# Exploring substitutions in a nanobody against a glycosyltransferase 2-like protein

The target was a glycosyltransferase 2-like domain-containing protein from Bacteroidota, possibly a single domain of it.

Target sequence: MNKPTVSNITTSLIISTYNRSDALELCVKSVLRQSFLPDEIIIADDGSKEDTRKLIHQLAVSSVVPIIHVWHEDLGFRLASIRNRAIAKASKEYIIQIDGDIVLHKDFVKDHIRFAQKGSFVTGSRVLIKEALTKKC

Starting nanobody (VHH): QVQLQESGGGLVQAGGSLRLSCAASGTIFSIVYTGWYRQAPGKERELVAGISRLGGTRYADSVKSRFTISRDNAKNTVYLQMNSLKPEDTAVYYCAAIGLYEESYEYWGQGTQVTVSS

Modelled complex:
Amino acid sequence: MNKPTVSNITTSLIISTYNRSDALELCVKSVLRQSFLPDEIIIADDGSKEDTRKLIHQLAVSSVVPIIHVWHEDLGFRLASIRNRAIAKASKEYIIQIDGDIVLHKDFVKDHIRFAQKGSFVTGSRVLIKEALTKKC
Amino acid sequence: QVQLQESGGGLVQAGGSLRLSCAASGTIFSIVYTGWYRQAPGKERELVAGISRLGGTRYADSVKSRFTISRDNAKNTVYLQMNSLKPEDTAVYYCAAIGLYEESYEYWGQGTQVTVSS
């Protein structure tokens, strides 16, 4: 199997959210402006209300990157559970997890892919959740 | 459930054109994104072009300017116009549709062969 180059590595970007549709919108829009777009966006939604669902629908119908909404009933703080379900849905080679209340710098995904390829001599395609350099929401 | 039917593949000489069609039927109201993917022998499946429900488009670098994705909402059909075809474009082309809901979010057609001879 040929090792993918930076331009060929496929990525799933998982975004965690709970009832912060204003922050989520900015976050998703910053993903859609990335110099290197992910191949899919998965929203791990810990039981948000209707305004968040409507926002995700609005983003999904216009997005050039597939957006998948993974939601469960609001039965309290269960962020780890919904993240695990989102990881199970992720279908790409490299998984990036972020919180839905940050705004990504333009090269965030590209830098992750470059880092992953330099670190490909370590084991596995592990998801690196790192606080990106973000502008204040 | 959603069914996707591809058509329009075939054999064509290099420099020629083909138009692929992906007709969707069933519970299509949930579809928010449709993509054309291809898989050549011995290679991984790759995105060729995608179109959102509202018309935003994306292309692989290898096909940009030669291929055009478009949608006819009245016919629930997504097209891939392929111009200036090269032998490297030879592959099985698949249509895939993405819905929002977890249970039914991904649908695939059976594929259509495109063969570009020298």

Numbering is sequential along each chain, not by an antibody scheme. The target site comprised a helix bearing H57, A60, V61 and S62, a loop through V64 and P66, and a strand containing I68, with R85 and K89 on another helix. The binding effects described here may be plausible, but they and the structures were computed, not measured.

## L54Y and Y105F

The variant with L54Y in CDR2 and Y105F in CDR3 was predicted to perform far worse than the starting design, which remained the running best. L54 had lain against target V61 and S62, and Y105 against target I68 and K89. No reliable pose emerged, so the contacts could not show which substitution mattered.

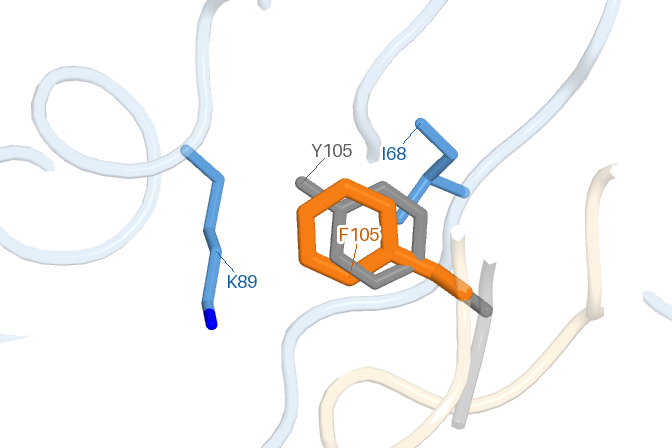
Y105F beside target I68 and K89, with the old side chain gray, the new one orange and target residues blue. The close-ups each come from a single predicted structure, whose polar contacts are dashed; the text follows the consensus of the predictions, so the two can differ.

## I98T and E106Q

Together, I98T and E106Q in CDR3 strengthened predicted binding and were carried forward. Threonine rested on target P66 as isoleucine had, and position 106 had no lasting contact before or after. Elsewhere, binder Y33 reached target V65 and binder Y101 hydrogen-bonded to target R53, suggesting an indirect benefit.

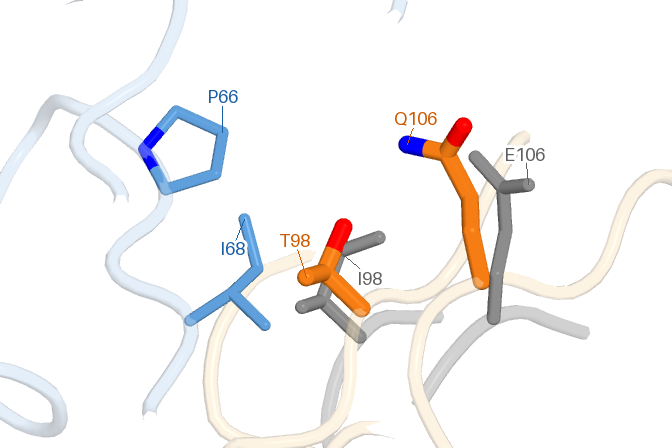
I98T and E106Q with target P66 and I68.

## T57F and L100Q

Swapping in T57F and L100Q gave a weaker predicted binder, which was dropped. CDR2 position 57 only grazed target V64 either way. In CDR3, Q100 kept leucine's backbone hydrogen bond with target H69 but lost the packing there, while reaching I56 and A60 and hydrogen-bonding to H57. Burying a polar amide may have cost more than these contacts repaid.

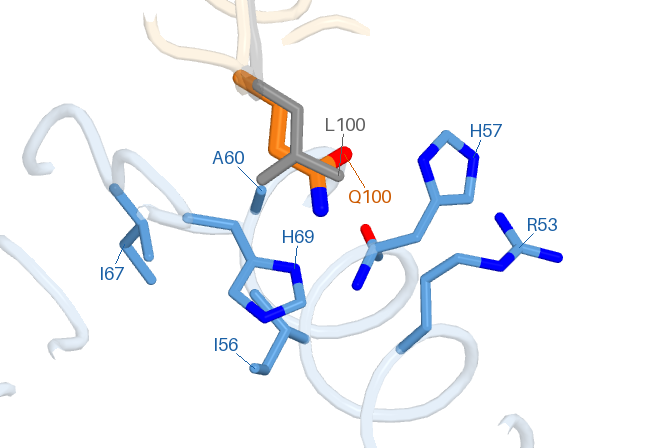
L100Q among target I56, H57, A60 and H69.

## V32T and Y105N

Predicted affinity went up with V32T and Y105N, and both were kept. In CDR1, threonine matched valine's shape and its contacts with target A60 and V61. N105 stayed on target I68 and touched K89, giving up tyrosine's hydrogen bonds to E40 and S91. Binder Y33 also lost a hydrogen bond to the target V64 backbone, so the contacts did not readily explain the gain.

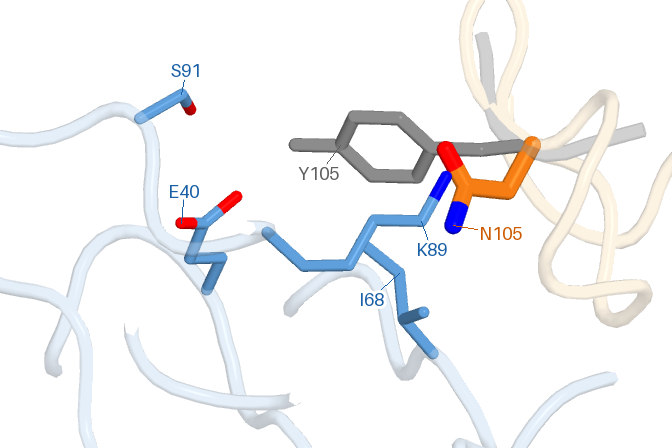
Y105N with target E40, I68, K89 and S91.

## Y33R and R53T

Relative to the running best, Y33R and R53T made a poorer predicted binder and were discarded. In CDR1, R33 still covered target V64, V65 and P66, adding hydrogen bonds to the S63 and V64 backbone. In CDR2, T53 preserved the backbone bond and packing with target V61. A charged side chain may have suited the hydrophobic loop less than a ring did.

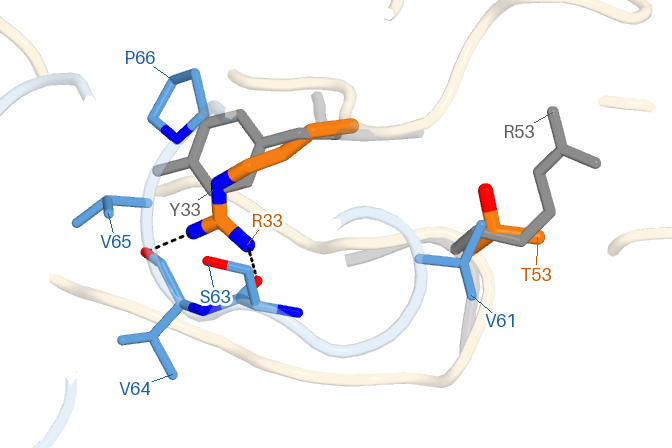
Y33R and R53T with target V61 and S63 through P66.

## L54D and T98I

After L54D and T98I, computed affinity was about level with the running best, which stayed in place. D54 retained leucine's contacts with target V61 and S62, including a backbone hydrogen bond to V61 that needed no particular side chain. I98 touched target I68 as well as P66, while binder S52 lost its hydrogen bond to target V61.

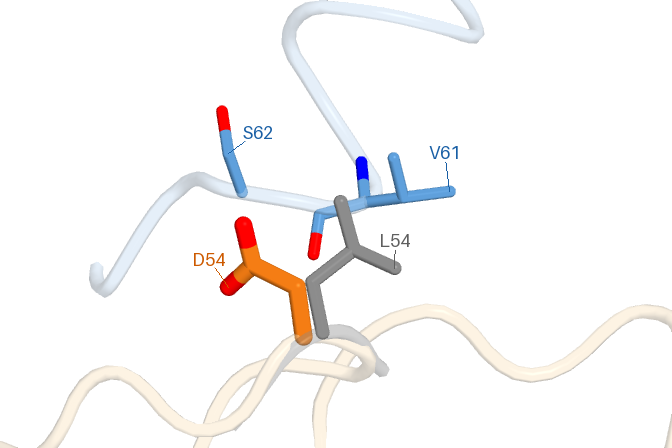
L54D beside target V61 and S62.

## R53F and T98V

The R53F and T98V variant was predicted to perform on a par with the running best and was not adopted. F53 held target V61 as arginine had, and V98 stayed on target P66. Neither the arginine's charge nor the threonine's hydroxyl appeared essential.

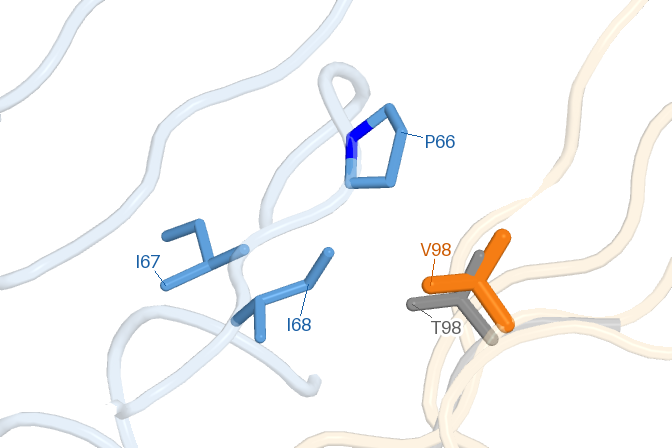
T98V with target P66, I67 and I68.

## T32V and L100F

T32V with L100F left modelled binding about as it was, and neither was retained. Position 32 still met target A60 and V61. The larger F100 kept target H57 and H69 and exchanged I67 for I56 and A60. Binder R53 gained a hydrogen bond to target H57, but binder E102 lost packing against target V70 and K89, so the changes may have cancelled.

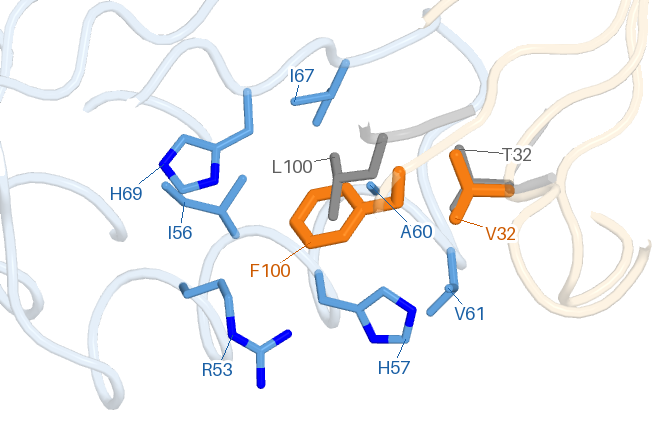
L100F and T32V among target I56, H57, A60, V61, I67 and H69.

## S52W and L54F

Introducing S52W and L54F into CDR2 produced a far weaker predicted binder, which was set aside. S52 had hydrogen-bonded to the backbone of target V61, and both residues had lain against S62. The variant could not be placed with confidence, perhaps because the rings crowded the end of the helix.

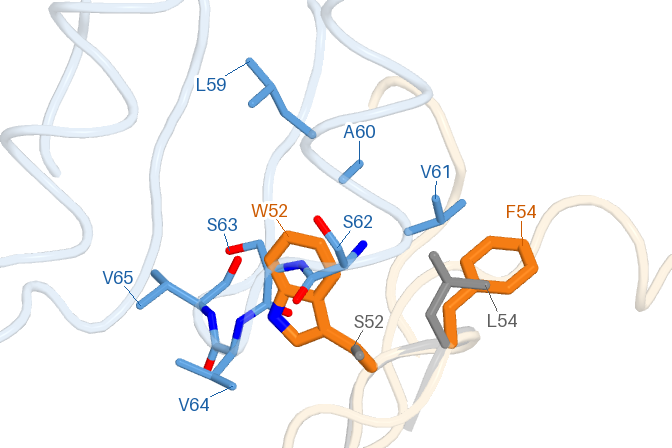
S52W and L54F laid onto the earlier design's pose, beside target L59 through V65.

## R53W and T98N

Predicted affinity stayed roughly flat with R53W and T98N, leaving the running best unchanged. Even tryptophan preserved the backbone bond and packing with target V61, suggesting that binder position 53 worked mainly through its main chain. N98 remained on target P66. Binder S52 gained contact with target S63, and binder N105 a hydrogen bond to target K89, without evident benefit.

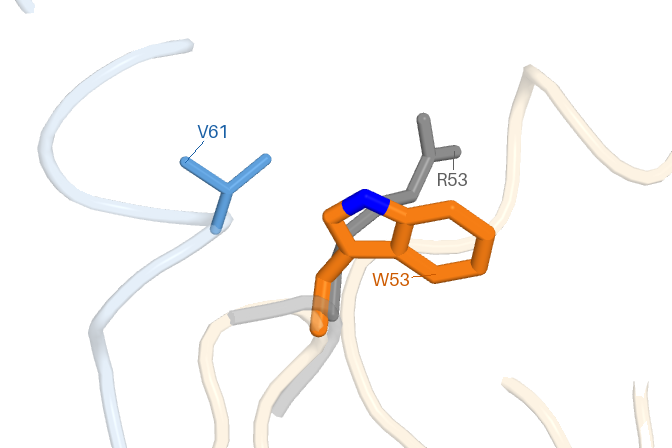
R53W beside target V61.

## L100F and E102L

Compared with the running best, L100F and E102L made a roughly equivalent predicted binder and were not kept. F100 again traded target I67 for I56 and A60. L102 lost all of glutamate's contacts with target V70, R85 and K89, including the R85 salt bridge. That bridge may have contributed little, or the phenylalanine may have compensated.

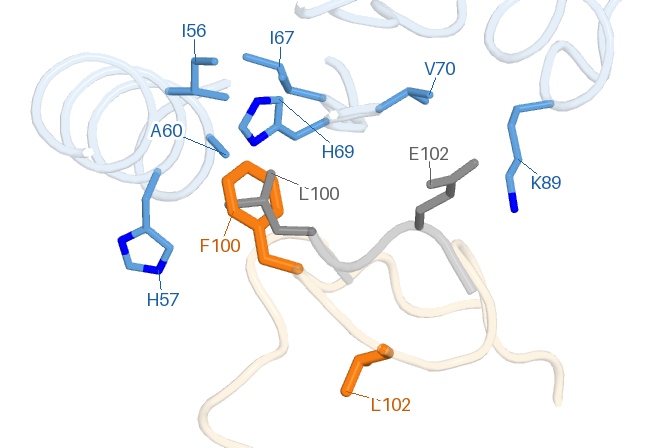
L100F and E102L with target I56, H57, A60, H69, V70 and K89.

## R53K and N105H

Following R53K and N105H, expected affinity was near parity, and the running best stood. Lysine conserved arginine's charge and its contacts with target V61. H105 kept target I68 but left K89, suggesting that this latter contact was dispensable.

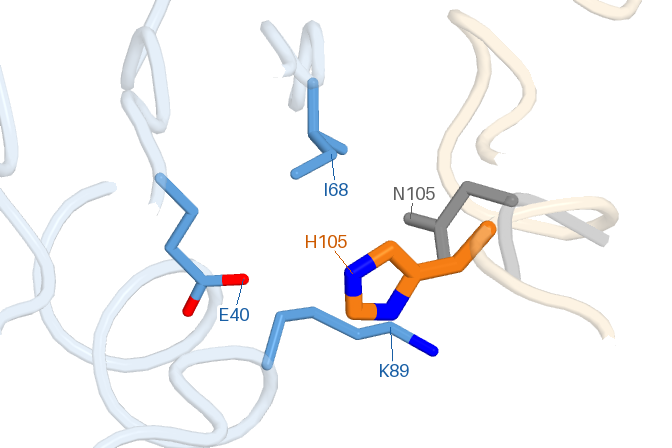
N105H with target E40, I68 and K89.

## S52A and R58P

The variant with S52A and R58P in CDR2 performed far worse in prediction and was rejected. Alanine still touched target S62 but lacked the hydroxyl to bond with the V61 backbone. Binder position 58 shifted from target L37 to V64. The missing hydrogen bond, proline's constraint on the backbone, or both could have been responsible.

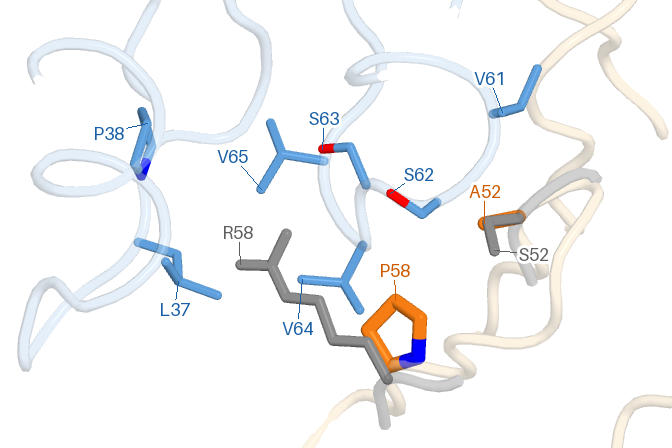
S52A and R58P with target L37, V61, S62 and V64.

## S52Q and T98W

S52Q and T98W greatly weakened predicted binding and were abandoned. S52 had nestled against target V61 and S62, and T98 against target P66. Their larger replacements yielded no dependable pose, leaving crowding a plausible but unconfirmed cause.

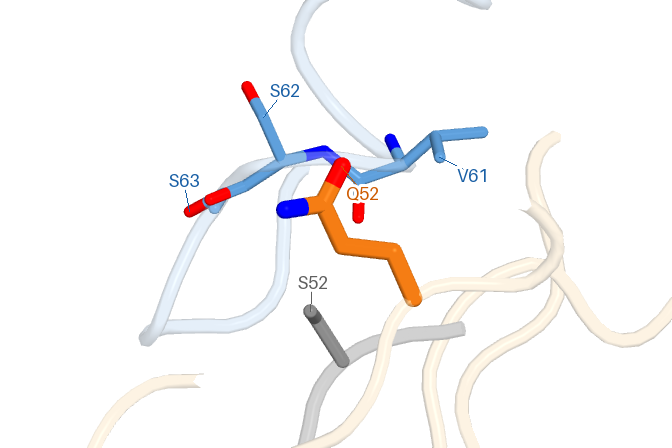
S52Q beside target V61, S62 and S63.

## S52R and R58L

Swapping in S52R and R58L left a much weaker predicted binder, which went no further. The substitutions removed the serine bonded to target V61 and the arginine lying on target L37, and the modelled complex was too uncertain to interpret. Every variant replacing S52 had now fared badly, implicating that serine, although none changed it alone.

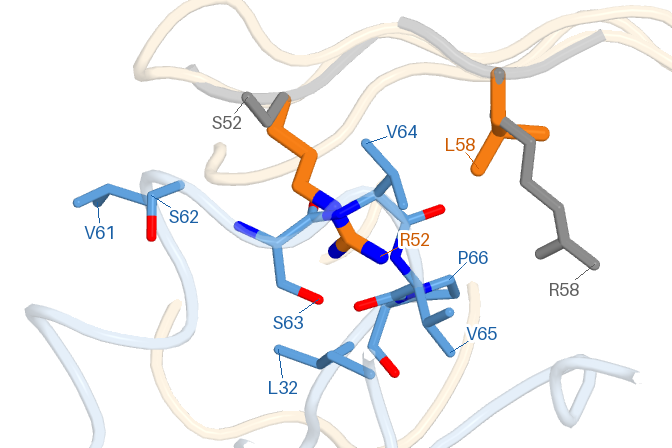
S52R and R58L laid onto the earlier design's pose, with target L32 and V61 through P66.

## L100V and Q106R

Computed affinity rose with L100V and Q106R, making this variant the running best. The smaller V100 exchanged packing on target H57, I67 and H69 for contact with A60 and a backbone hydrogen bond with H69. Whereas Q106 had no stable partner, R106 formed a salt bridge with target E40, lay along I68 and hydrogen-bonded to the K89 backbone. Binder T98 also reached target I68. Arginine's length and positive charge plausibly helped, but its effect was not separated from valine's.

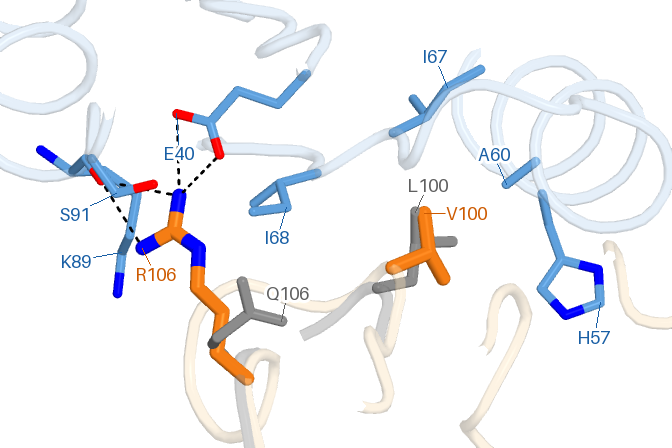
L100V and Q106R with target E40, H57, A60, I67, I68 and K89.

## Y33H and Y101F

Against the running best, Y33H and Y101F gave a comparable predicted binder and were not carried forward. H33 kept target V64 and P66, losing V65 but hydrogen-bonding to the V64 backbone. In CDR3, F101 settled against target R53, H57 and H69, which tyrosine had only brushed, and reached I56. Binder V100 gained target I67, and a hydrogen bond to target K89 appeared at binder N105 while one vanished at E102. The extra packing brought no clear advantage.

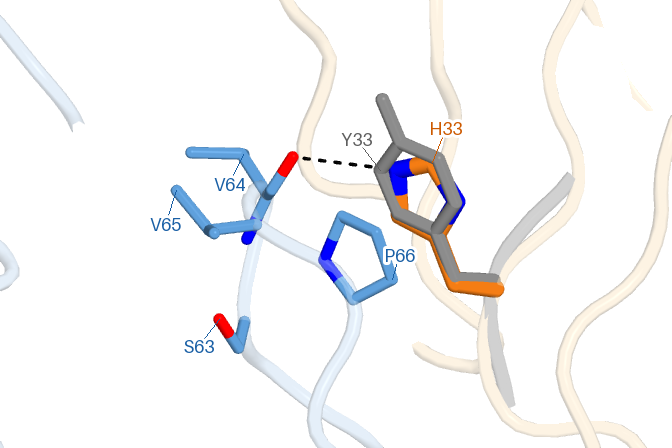
Y33H beside target S63, V64, V65 and P66.

## What this target wants from a binder

The best design overall came from the L100V and Q106R variant. It differed from the start by V32T, I98T, L100V, Y105N and E106R, and was predicted to bind far better, with a confidently modelled interface.

Final sequence: QVQLQESGGGLVQAGGSLRLSCAASGTIFSITYTGWYRQAPGKERELVAGISRLGGTRYADSVKSRFTISRDNAKNTVYLQMNSLKPEDTAVYYCAATGVYEESNRYWGQGTQVTVSS

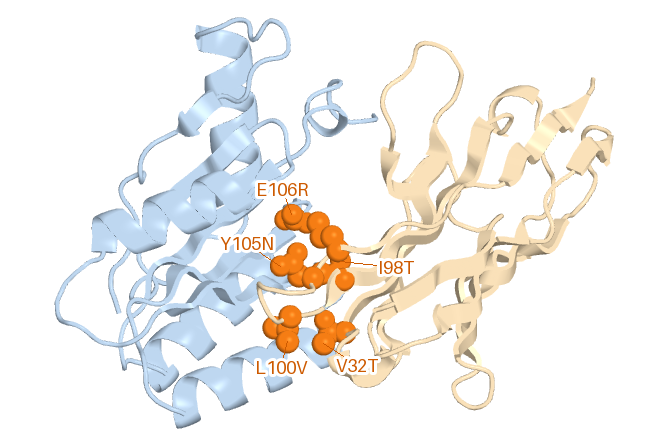
The final complex, with the target pale blue, the binder pale orange and side chains that differ from the start as orange spheres.

The predictions favored a CDR2 held against target V61 and S62 by a small hydroxyl-bearing residue at binder position 52 and by the backbones of 53 and 54, with R58 lying near target L37. Position 53 accepted basic or aromatic side chains, and 54 accepted leucine or aspartate. In CDR1, they favored compact threonine or valine at 32 against target A60 and V61, and a ring at 33 over target V64 and P66.

In CDR3, the preferred pattern was a modest side chain at 98 on target P66, a hydrophobic residue at 100 beside target H69, asparagine or histidine at 105 on target I68, and arginine at 106 reaching target E40.

The predictions argued most consistently against replacing binder S52 or putting an aromatic ring at 54. Variants carrying arginine at 33, proline or leucine at 58, tryptophan at 98 or glutamine at 100 also lost ground. Because substitutions always came in pairs, each single-position preference remains an inference.